Substitutions in a minibinder against a Croceicoccus peptidoglycan DD-metalloendopeptidase family protein

The target was a peptidoglycan DD-metalloendopeptidase family protein from Croceicoccus, possibly a single domain of it. Its site consisted of a largely hydrophobic N-terminal strand, neighboring strands and several arginine-bearing loops. The binder had 86 residues. All structures and changes in binding came from computation, and none was checked by experiment.

Target sequence: MRGVVILLVSLSMPLASAAGSGASAAEPPGHGPAPRDRDTAANRRLPVEGTILSAYHARDAAGLRNPGVTIAARASAPVIAPRAGEIAFAGPFRGHGMVVIIRHPARLTSVIAGLGELAVVPGQPVGRGALLGRAGGDPARIFYQIRCDGRPIDPLRVSEGEDR

Starting binder sequence: MKKDYDVIIMMEADDEKDKYEVIKEILEIYREMGFKNDEEGNGPYPLKNATEEEFIEFLEKILPLVIKSFKEGKIKSFLLYADKLD

Modelled complex:
């Protein structure tokens, strides 16, 4: 009934190489040939303050679309829960810094990567705005994806009556 | 009984081209089993309308691919999280 980490494997011992990579789930961060657009609206739906480096569906060098957003943030910027839920995963993942997965009501799930330290543990309930941890790296890069019914959706266009 | 499964896959590779090759092989497993959605390159996709047996079969196909990918040095870390959606 509840979500579970089914397989987690890392072959290398951790080094300082995981700082701030913030790589997207299943996709690399993209810089796109066009200037990165900033969405000046509704940043309050994002888990961290900062500048959008790669927007939802921005294409990377291989032509794959970003399933979330990649945000440039200040070093050690606070990273917060964008919606209330329960922590399904919180831990290191090589190449992505610390990762948090939050199960929300209404078949929504958030994935946040690129943290340098965690303030939460698996199973912990969190309210909107709860501190999850702090951004890792200098420069800090945070990846955020929100999924509805198991499908990534645009984090900047999430509505209260999600229709997917 | 059939259910939807949210499937989140994360991986890290030294060479991004290798990561994309593994992603493509994962998408072939989805296609082989008849699981696909309309999202272009936004994988991993959910397993829509799957029996528990089909979900287990999916895992049985994923594991050998992951093992092979580690042995070939294509990936350095791999995470699969699944949540049965009610």
């Amino acid at each position: 009934m509840r979500g579970v980490v089914i397989l987690l494997v890392s072959l290398s011992m951790p080094l300082a190489s995981a700082a701030g990579s913030g790589a997207s789930a299943a996709e690399p961060p993209g810089h796109g040939p066009a200037p990165r657009d900033r969405d000046t609206a509704a940043n309050r739906r994002l888990p961290v303050e900062g500048t959008i480096l790669s927007a939802y569906h921005a294409r990377d060098a291989a032509g794959l679309r970003n399933p979330g957003v990649t945000i440039a943030a200040r070093a050690s910027a606070p990273v917060i829960a964008p919606r209330a839920g329960e922590i399904a995963f919180a831990g290191p993942f090589r190449g992505h810094g610390m990762v948090v997965i939050i199960r929300h009501p209404a078949r929504l799930t958030s994935v946040i990567a690129g943290l340098g330290e965690l303030a939460v543990v698996p199973g912990q309930p969190v309210g909107r705005g709860a501190l999850l941890g702090r951004a890792g790296g200098d420069p800090a890069r945070i990846f955020y994806q929100i999924r509805c019914d198991g499908r990534p959706i645009d984090p900047l266009r999430v509505s209260e009556g999600e229709d997917r | 009984m059939k259910k939807d499964y949210d499937v989140i896959i994360m991986m890290e590779a030294d060479d991004e081209k290798d990561k994309y090759e593994v992603i493509k092989e994962i998408l072939e497993i989805y296609r082989e089993m008849g699981f696909k959605n309309d999202e272009e390159g936004n994988g991993p996709y959910p397993l829509k309308n799957a029996t528990e047996e089909e979900f287990i079969e999916f895992l049985e196909k994923i594991l050998p691919l992951v093992i092979k990918s580690f042995k070939e040095g294509k990936i350095k870390s791999f995470l699969l999280y699944a949540d049965k959606l009610d």

Residues below belong to the binder unless marked as the target's. In the starting model, the binder's second strand paired through its backbone with the target's Leu7, Val9 and Leu11, while its first strand lay against the target's Phe93, Val111 and Arg147. Each mutant was built on and compared with the current lead, the best design up to that point, beginning with the starting binder.

The Pro44 to Ala, Tyr45 to Lys mutant was predicted to bind about as well as the current lead, and was not kept. Both loop positions only grazed the target near its Gly150, before and after. The binder shifted, giving Glu12 a hydrogen bond to the target's His96 but bringing Lys48 near the like-charged target Arg151, and these effects may have offset each other.

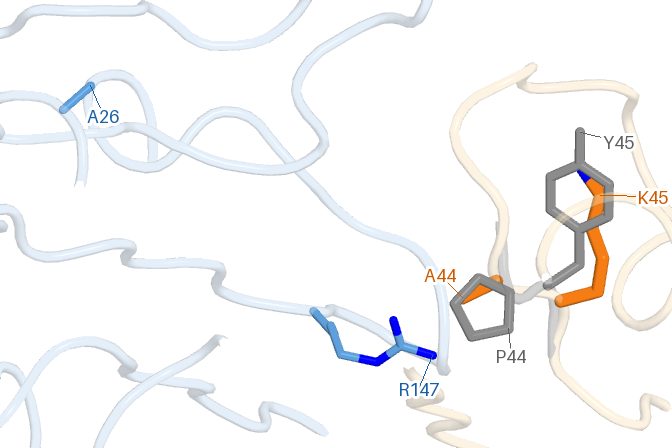
Pro44 to Ala and Tyr45 to Lys near target Ala26 and Arg147, with old side chains in gray, new ones in orange and target residues in blue. Throughout, dashed lines are the polar contacts of just the one model drawn; the text follows the consensus of the predictions, so the two can differ.

The mutant carrying Leu63 to Phe and Leu79 to Arg was a far weaker predicted binder than the current lead. It could not be placed reliably on the target. Leu63, in the second helix, had only brushed the target's Leu7, whereas Leu79, in the second strand, had nestled against the target's Leu8, Phe89 and Phe93. A charge in that greasy patch was a plausible cause, though a bulkier residue at 63 could also have disturbed the fold.

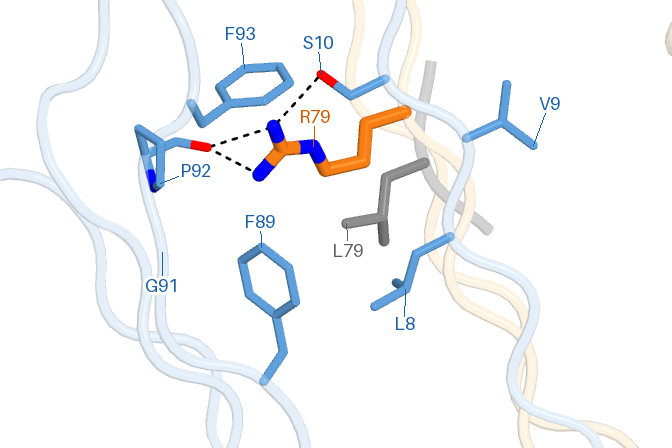
Leu79 to Arg, with target Leu8, Phe89 and Phe93.

Changing Phe70 to Leu and Leu85 to Lys decreased the predicted affinity. In the second helix, Leu70 kept the phenylalanine's contacts with the target's Val9 and Leu11. In the C-terminal loop, Leu85 had rested on the target's Arg107 and Asp149, but lysine hardly reached the arginine, perhaps because like charges repel. The binder moved, and Asp83 lost its packing against the target's Arg103.

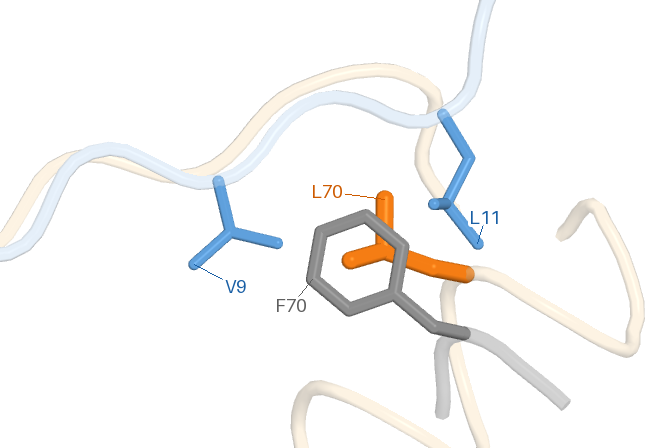
Phe70 to Leu, with target Val9 and Leu11.

The combination of Lys19 to Leu, Pro44 to Glu and Asp83 to Glu was computed to be unfavorable for binding. Leu19, in the first helix, found a new contact with the target's Leu11, and Glu44 settled against the target's Pro67 and Pro152. Glu83, in the second strand, preserved the salt bridge to the target's Arg103. The binder sat differently, but these mostly added contacts did not explain the decline.

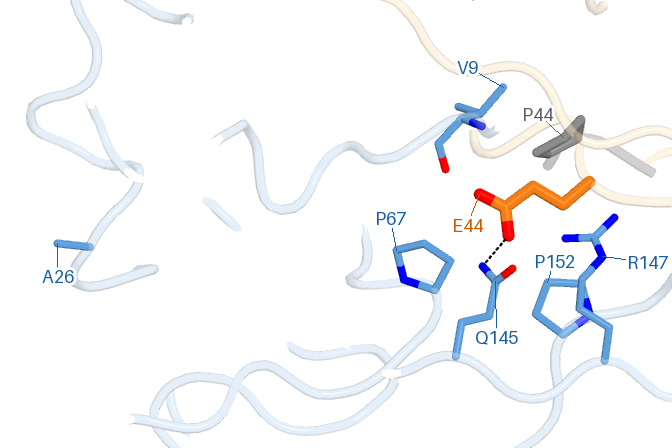
Pro44 to Glu, with target Pro67, Arg147 and Pro152.

With Asp38 to Glu and Asp86 to Asn, predicted affinity held roughly steady, and the current lead stayed. Loop position 38 had no lasting target contact with either acid. The terminal residue lost its backbone hydrogen bond to the target's Arg107, while a shift let Lys48 form a salt bridge with the target's Asp149, possibly in compensation.

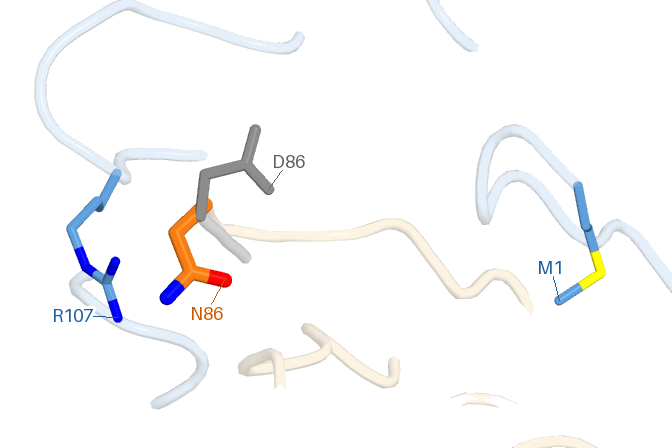
Asp86 to Asn, with target Met1 and Arg107.

Together, Asp6 to Tyr, Ile9 to Val and Asn42 to Glu were a large predicted loss for binding. No dependable model of the complex emerged. In the first strand, Asp6 had made a salt bridge with the target's Arg147 and a hydrogen bond to its Thr109, while Ile9 had been peripheral. Loop residue Asn42 had hydrogen-bonded to the target's His57. Replacing a small, well-paired acid with a large neutral ring seemed the likeliest problem, but it was not tested alone.

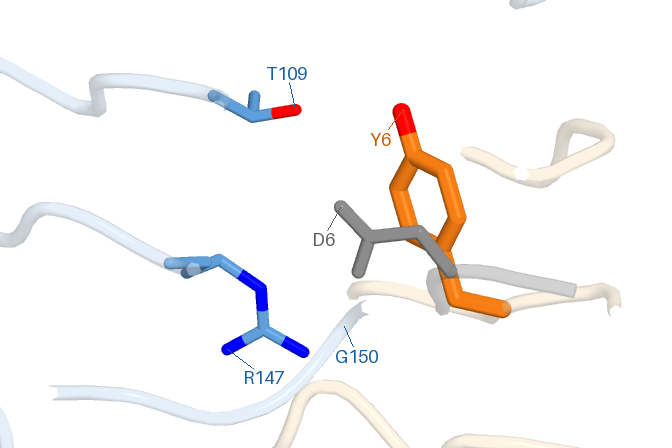
Asp6 to Tyr laid onto the earlier design's pose, with target Thr109, Arg147 and Gly150.

Against the current lead, the Val66 to Ser, Ser77 to Arg mutant was expected to bind more weakly. Position 66, in the second helix, stayed clear of the target. Arg77, in the second strand, still lay against the target's Ser10 and Phe93, but lacked the serine's hydrogen bond to the backbone of target Arg94, and the binder moved. A small hydroxyl may have suited that spot better than a long cation.

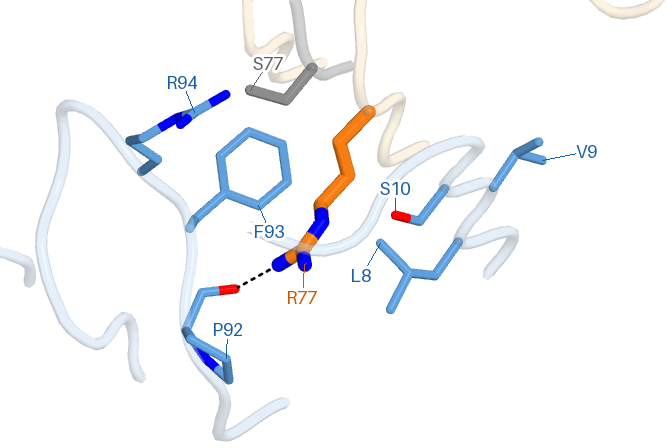
Ser77 to Arg, with target Ser10, Phe93 and Arg94.

The mutant with Met10 to Glu, Lys19 to Gln and Leu80 to Ile was modelled as a much weaker binder than the current lead. Its position on the target was uncertain. Met10, in the first strand, had fitted against the target's Phe93, His96 and Val99, where a carboxylate would probably be costly to bury. Lys19 had made no consistent contact, and Leu80 had paired with the target's Leu7 through its backbone.

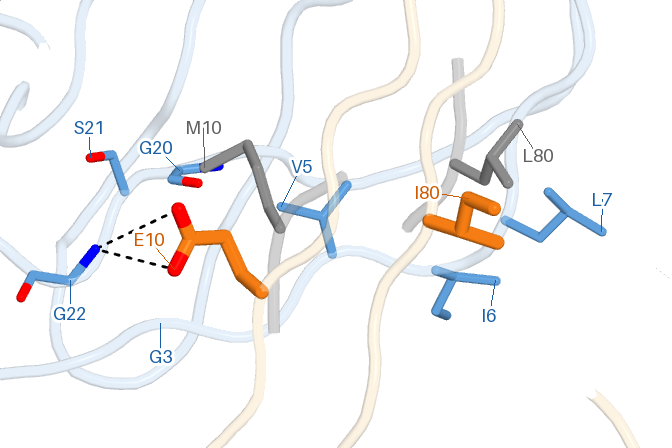
Met10 to Glu and Leu80 to Ile, with target residues including Val5, Ile6 and Leu7.

Substituting Leu79 to Val and Tyr81 to Phe lowered the computed affinity. The shorter Val79 retained the target's Leu8 and Phe93 but no longer reached its Phe89. Further along the strand, Phe81 kept the tyrosine's contacts with the target's Val4, Ala88 and Ile101 and added its Ile6 and Phe89. The binder shifted and gained polar contacts through Glu12 and Lys48. Poorer filling at 79 or loss of the hydroxyl at 81 may have outweighed these additions.

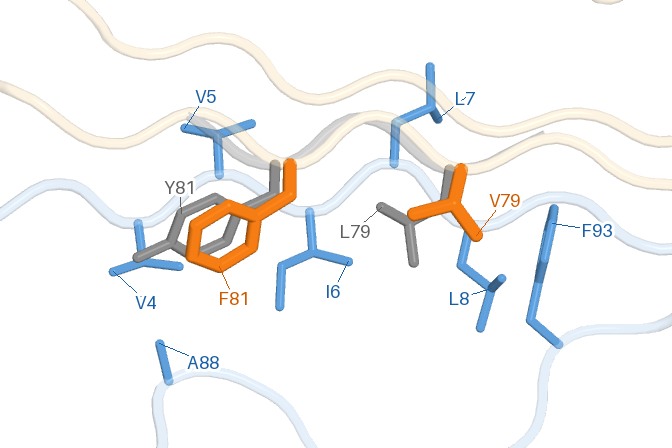
Tyr81 to Phe and Leu79 to Val, with target Val4, Ile6, Leu8, Ala88 and Phe93.

The pairing of Phe70 to Leu with Tyr81 to His was predicted to be favorable for binding, and this mutant became the current lead. Leu70 again met the target's Val9 and Leu11. As the binder resettled, His81 kept the target's Val4 and Ile101 and traded its Ala88 for its Ile6. A smaller, polar ring may have fitted this strand position better. Leu70 had also appeared in a weaker predicted binder, which hinted that histidine mattered, although neither substitution was isolated.

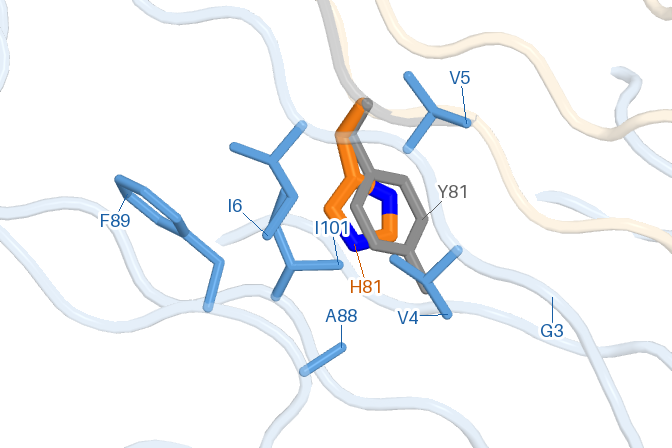
Tyr81 to His, with target Val4, Ile6, Ala88 and Ile101.

After Glu40 to Asn and Phe55 to Lys, computed affinity was about unchanged, and neither substitution was retained. In this lead, loop residue Glu40 only skimmed the target's His57 and Arg65, so asparagine had little to lose. In the second helix, Lys55 maintained the phenylalanine's contact with the target's Val5, presumably through its aliphatic stem, and hydrogen-bonded to the backbone of target Gly3. Near the target's Asp149, an attraction from Lys48 came with a possible repulsion from Asp4.

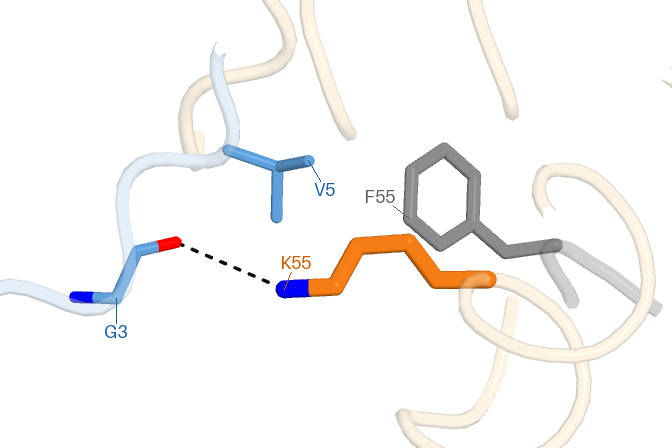
Phe55 to Lys, with target Gly3 and Val5.

Pro44 to Tyr with His81 to Asp amounted to a predicted loss for binding. Tyr44 made only a glancing contact with the target's Gly150, and nearby Pro46 came away from the target's Arg151. Asp81 gained a salt bridge to the target's Arg103 and backbone pairing with its Leu8, but gave up the target's Val4 and Ile6. The new ion pair may not have repaid the ring's lost hydrophobic contacts.

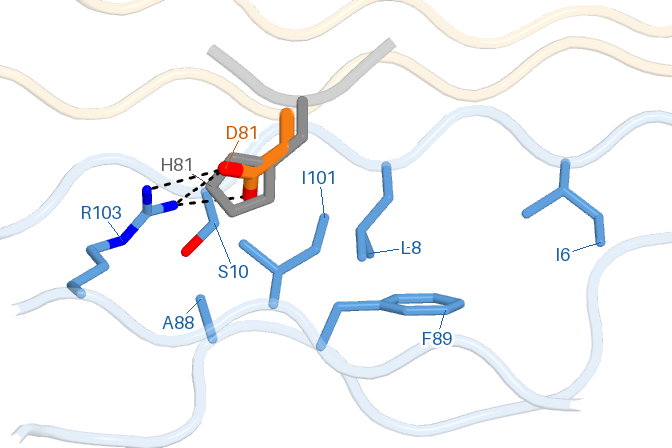
His81 to Asp, with target Ile6, Leu8, Ile101 and Arg103.

The Glu40 to Leu, Leu79 to Phe mutant and the current lead were predicted to bind about equally, so the lead stood. Leu40 made no persistent contact. Phe79 covered the target's Leu8, Phe89 and Phe93 as leucine had, and extended to its Ile101, while Glu12 gained a salt bridge with the target's Arg94. The hydrophobic patch seemed to accept a larger side chain without clearly rewarding it.

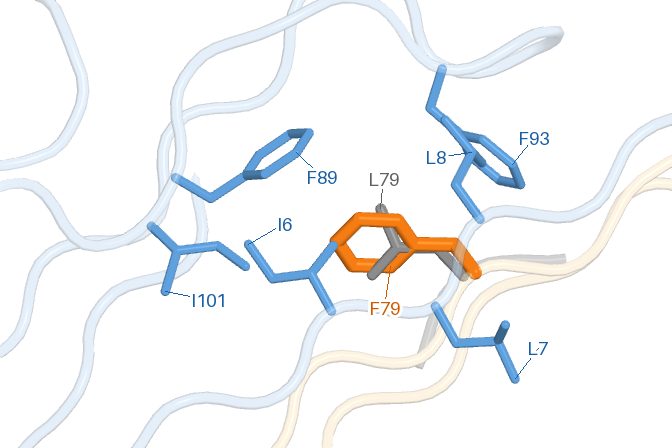
Leu79 to Phe, with target Leu8, Phe89, Phe93 and Ile101.

The mutant bearing Glu12 to Asp and Tyr20 to Lys was a stronger predicted binder, and replaced the current lead. In the first strand, Asp12 stayed against the target's Arg94 and Gly95 and added a salt bridge to that arginine. In the first helix, Lys20 preserved the tyrosine's contact with the target's Leu64, and also lay along the target's Ala62 and hydrogen-bonded to its backbone. Both substitutions added a polar link while keeping the old packing, so either could have helped.

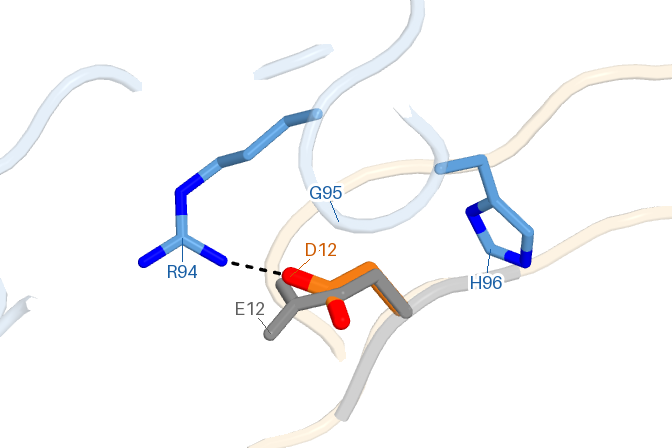
Glu12 to Asp, with target Arg94, Gly95 and His96.

Introducing Met11 to Ile, Asn42 to Glu and Pro44 to Gly increased the modelled affinity, and all three were carried forward. Position 11, in the first strand, remained at the fringe of the target's Phe93 and His96. Glu42 settled onto the target's Pro67, which asparagine had scarcely touched. Gly44 exchanged proline's contact with the target's Arg151 for a backbone hydrogen bond to its Arg147, and glycine's flexibility may have let the loop approach. Elsewhere, Asp12 moved from the target's Gly95 toward its Phe93, and Ser77 lost its bond to the backbone of target Arg94.

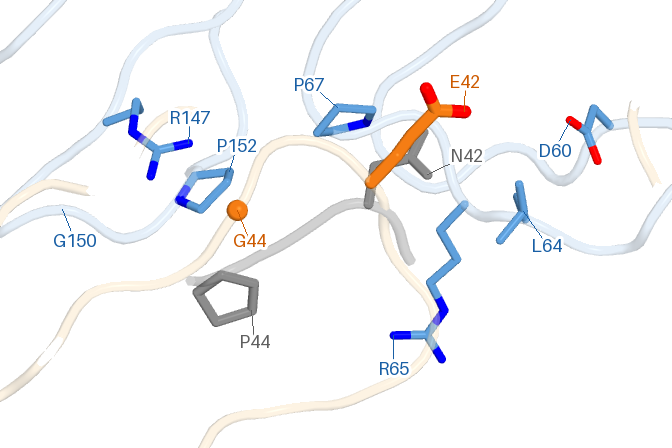
Asn42 to Glu and Pro44 to Gly, with target Arg65, Pro67 and Arg147.

The combination of Glu40 to Tyr and Leu79 to Gln was computed to be strongly unfavorable for binding. By then Glu40 had salt bridges to the target's Arg59 and Arg65 and backbone pairing with the latter, all of which tyrosine exchanged for contact with the target's His57. Gln79 put a polar amide into the hydrophobic patch and lost the target's Phe89. Contacts from Asp12, Lys19 and Glu42 also disappeared. Removing Glu40 may have cost more here because it was more engaged than in the previous leads.

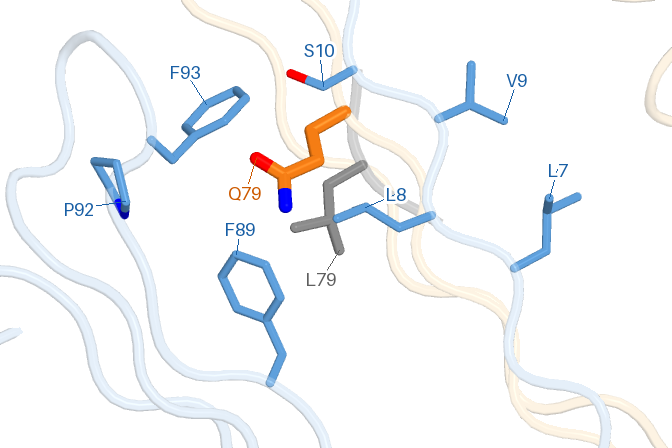
Leu79 to Gln, with target Leu8, Phe89 and Phe93.

As a result of Lys36 to Ser, Glu42 to Trp and Phe78 to Leu, predicted affinity fell. Loop position 36 lost a marginal contact with the target's Arg151. Trp42 still lay on the target's Pro67, but Gly44 lost its hydrogen bond to the target's Arg147. In the second strand, Leu78 paired with the backbone of target Ile6 instead of target Val9, suggesting that the strands had slipped out of their former alignment.

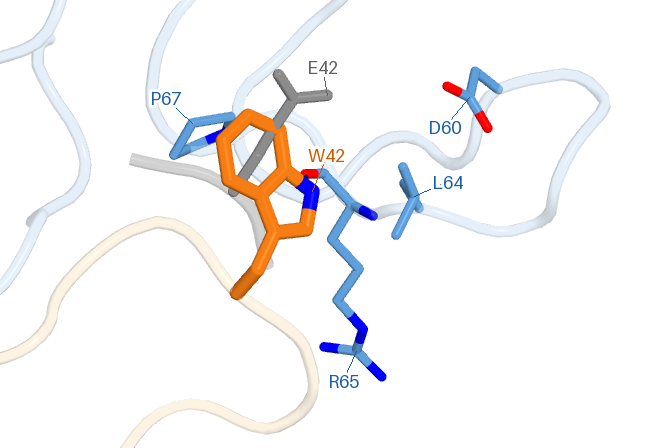
Glu42 to Trp, with target Leu64, Arg65 and Pro67.

Asp6 to Ala, Leu79 to Phe and Asp83 to Asn together were a large computed loss for binding. The mutant found no trustworthy placement on the target. Phe79 had been tolerated earlier, so suspicion fell on the two neutralized acids. Asp6 had paired with the target's Arg147 and Thr109, and Asp83 with its Arg103, though their separate contributions could not be resolved.

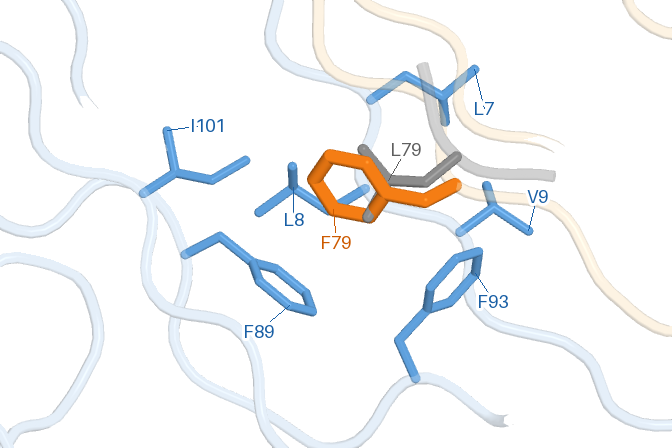
Leu79 to Phe, with target Leu8, Phe89, Phe93 and Ile101.

The best design overall carried Met11 to Ile, Glu12 to Asp, Tyr20 to Lys, Asn42 to Glu, Pro44 to Gly, Phe70 to Leu and Tyr81 to His. It was predicted to bind far better than the starting binder, with a confidently modelled interface.

Final binder sequence: MKKDYDVIIMIDADDEKDKKEVIKEILEIYREMGFKNDEEGEGGYPLKNATEEEFIEFLEKILPLVIKSLKEGKIKSFLLHADKLD

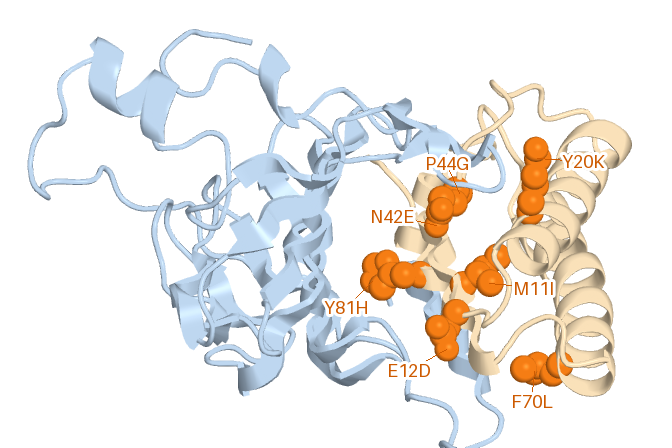
The final complex, with the target in pale blue, the binder in pale orange and side chains that differ from the start as orange spheres.

The predictions favored a binder whose second strand paired with the target's N-terminal strand, supported by hydrophobic side chains around the target's Phe93. That meant methionine at 10 and leucine or phenylalanine at 79, with a small serine at 77. Histidine at 81 and leucine at 70 were favored as a pair against the target's N-terminal strand. Around this core, the models favored acids facing the target's arginines: Asp6 at target Arg147, Asp83 at target Arg103, and Glu40 at target Arg59 and Arg65. Asp12 beside target Arg94, Lys20 along target Ala62 and Leu64, and a loop with Glu42 and a flexible Gly44 completed the preferred interface.

Because substitutions always came in groups, the cautions were also inferences. The predictions argued against charged, polar or shorter side chains at 79, an acid at 10 or 81, a cation at 77 or 85, and removal of an acid engaged in the arginine pairs at 6, 40 or 83. Extra contacts alone did not reliably improve predicted binding, and the favored mutants all kept the hydrophobic core and the acids at 6 and 83.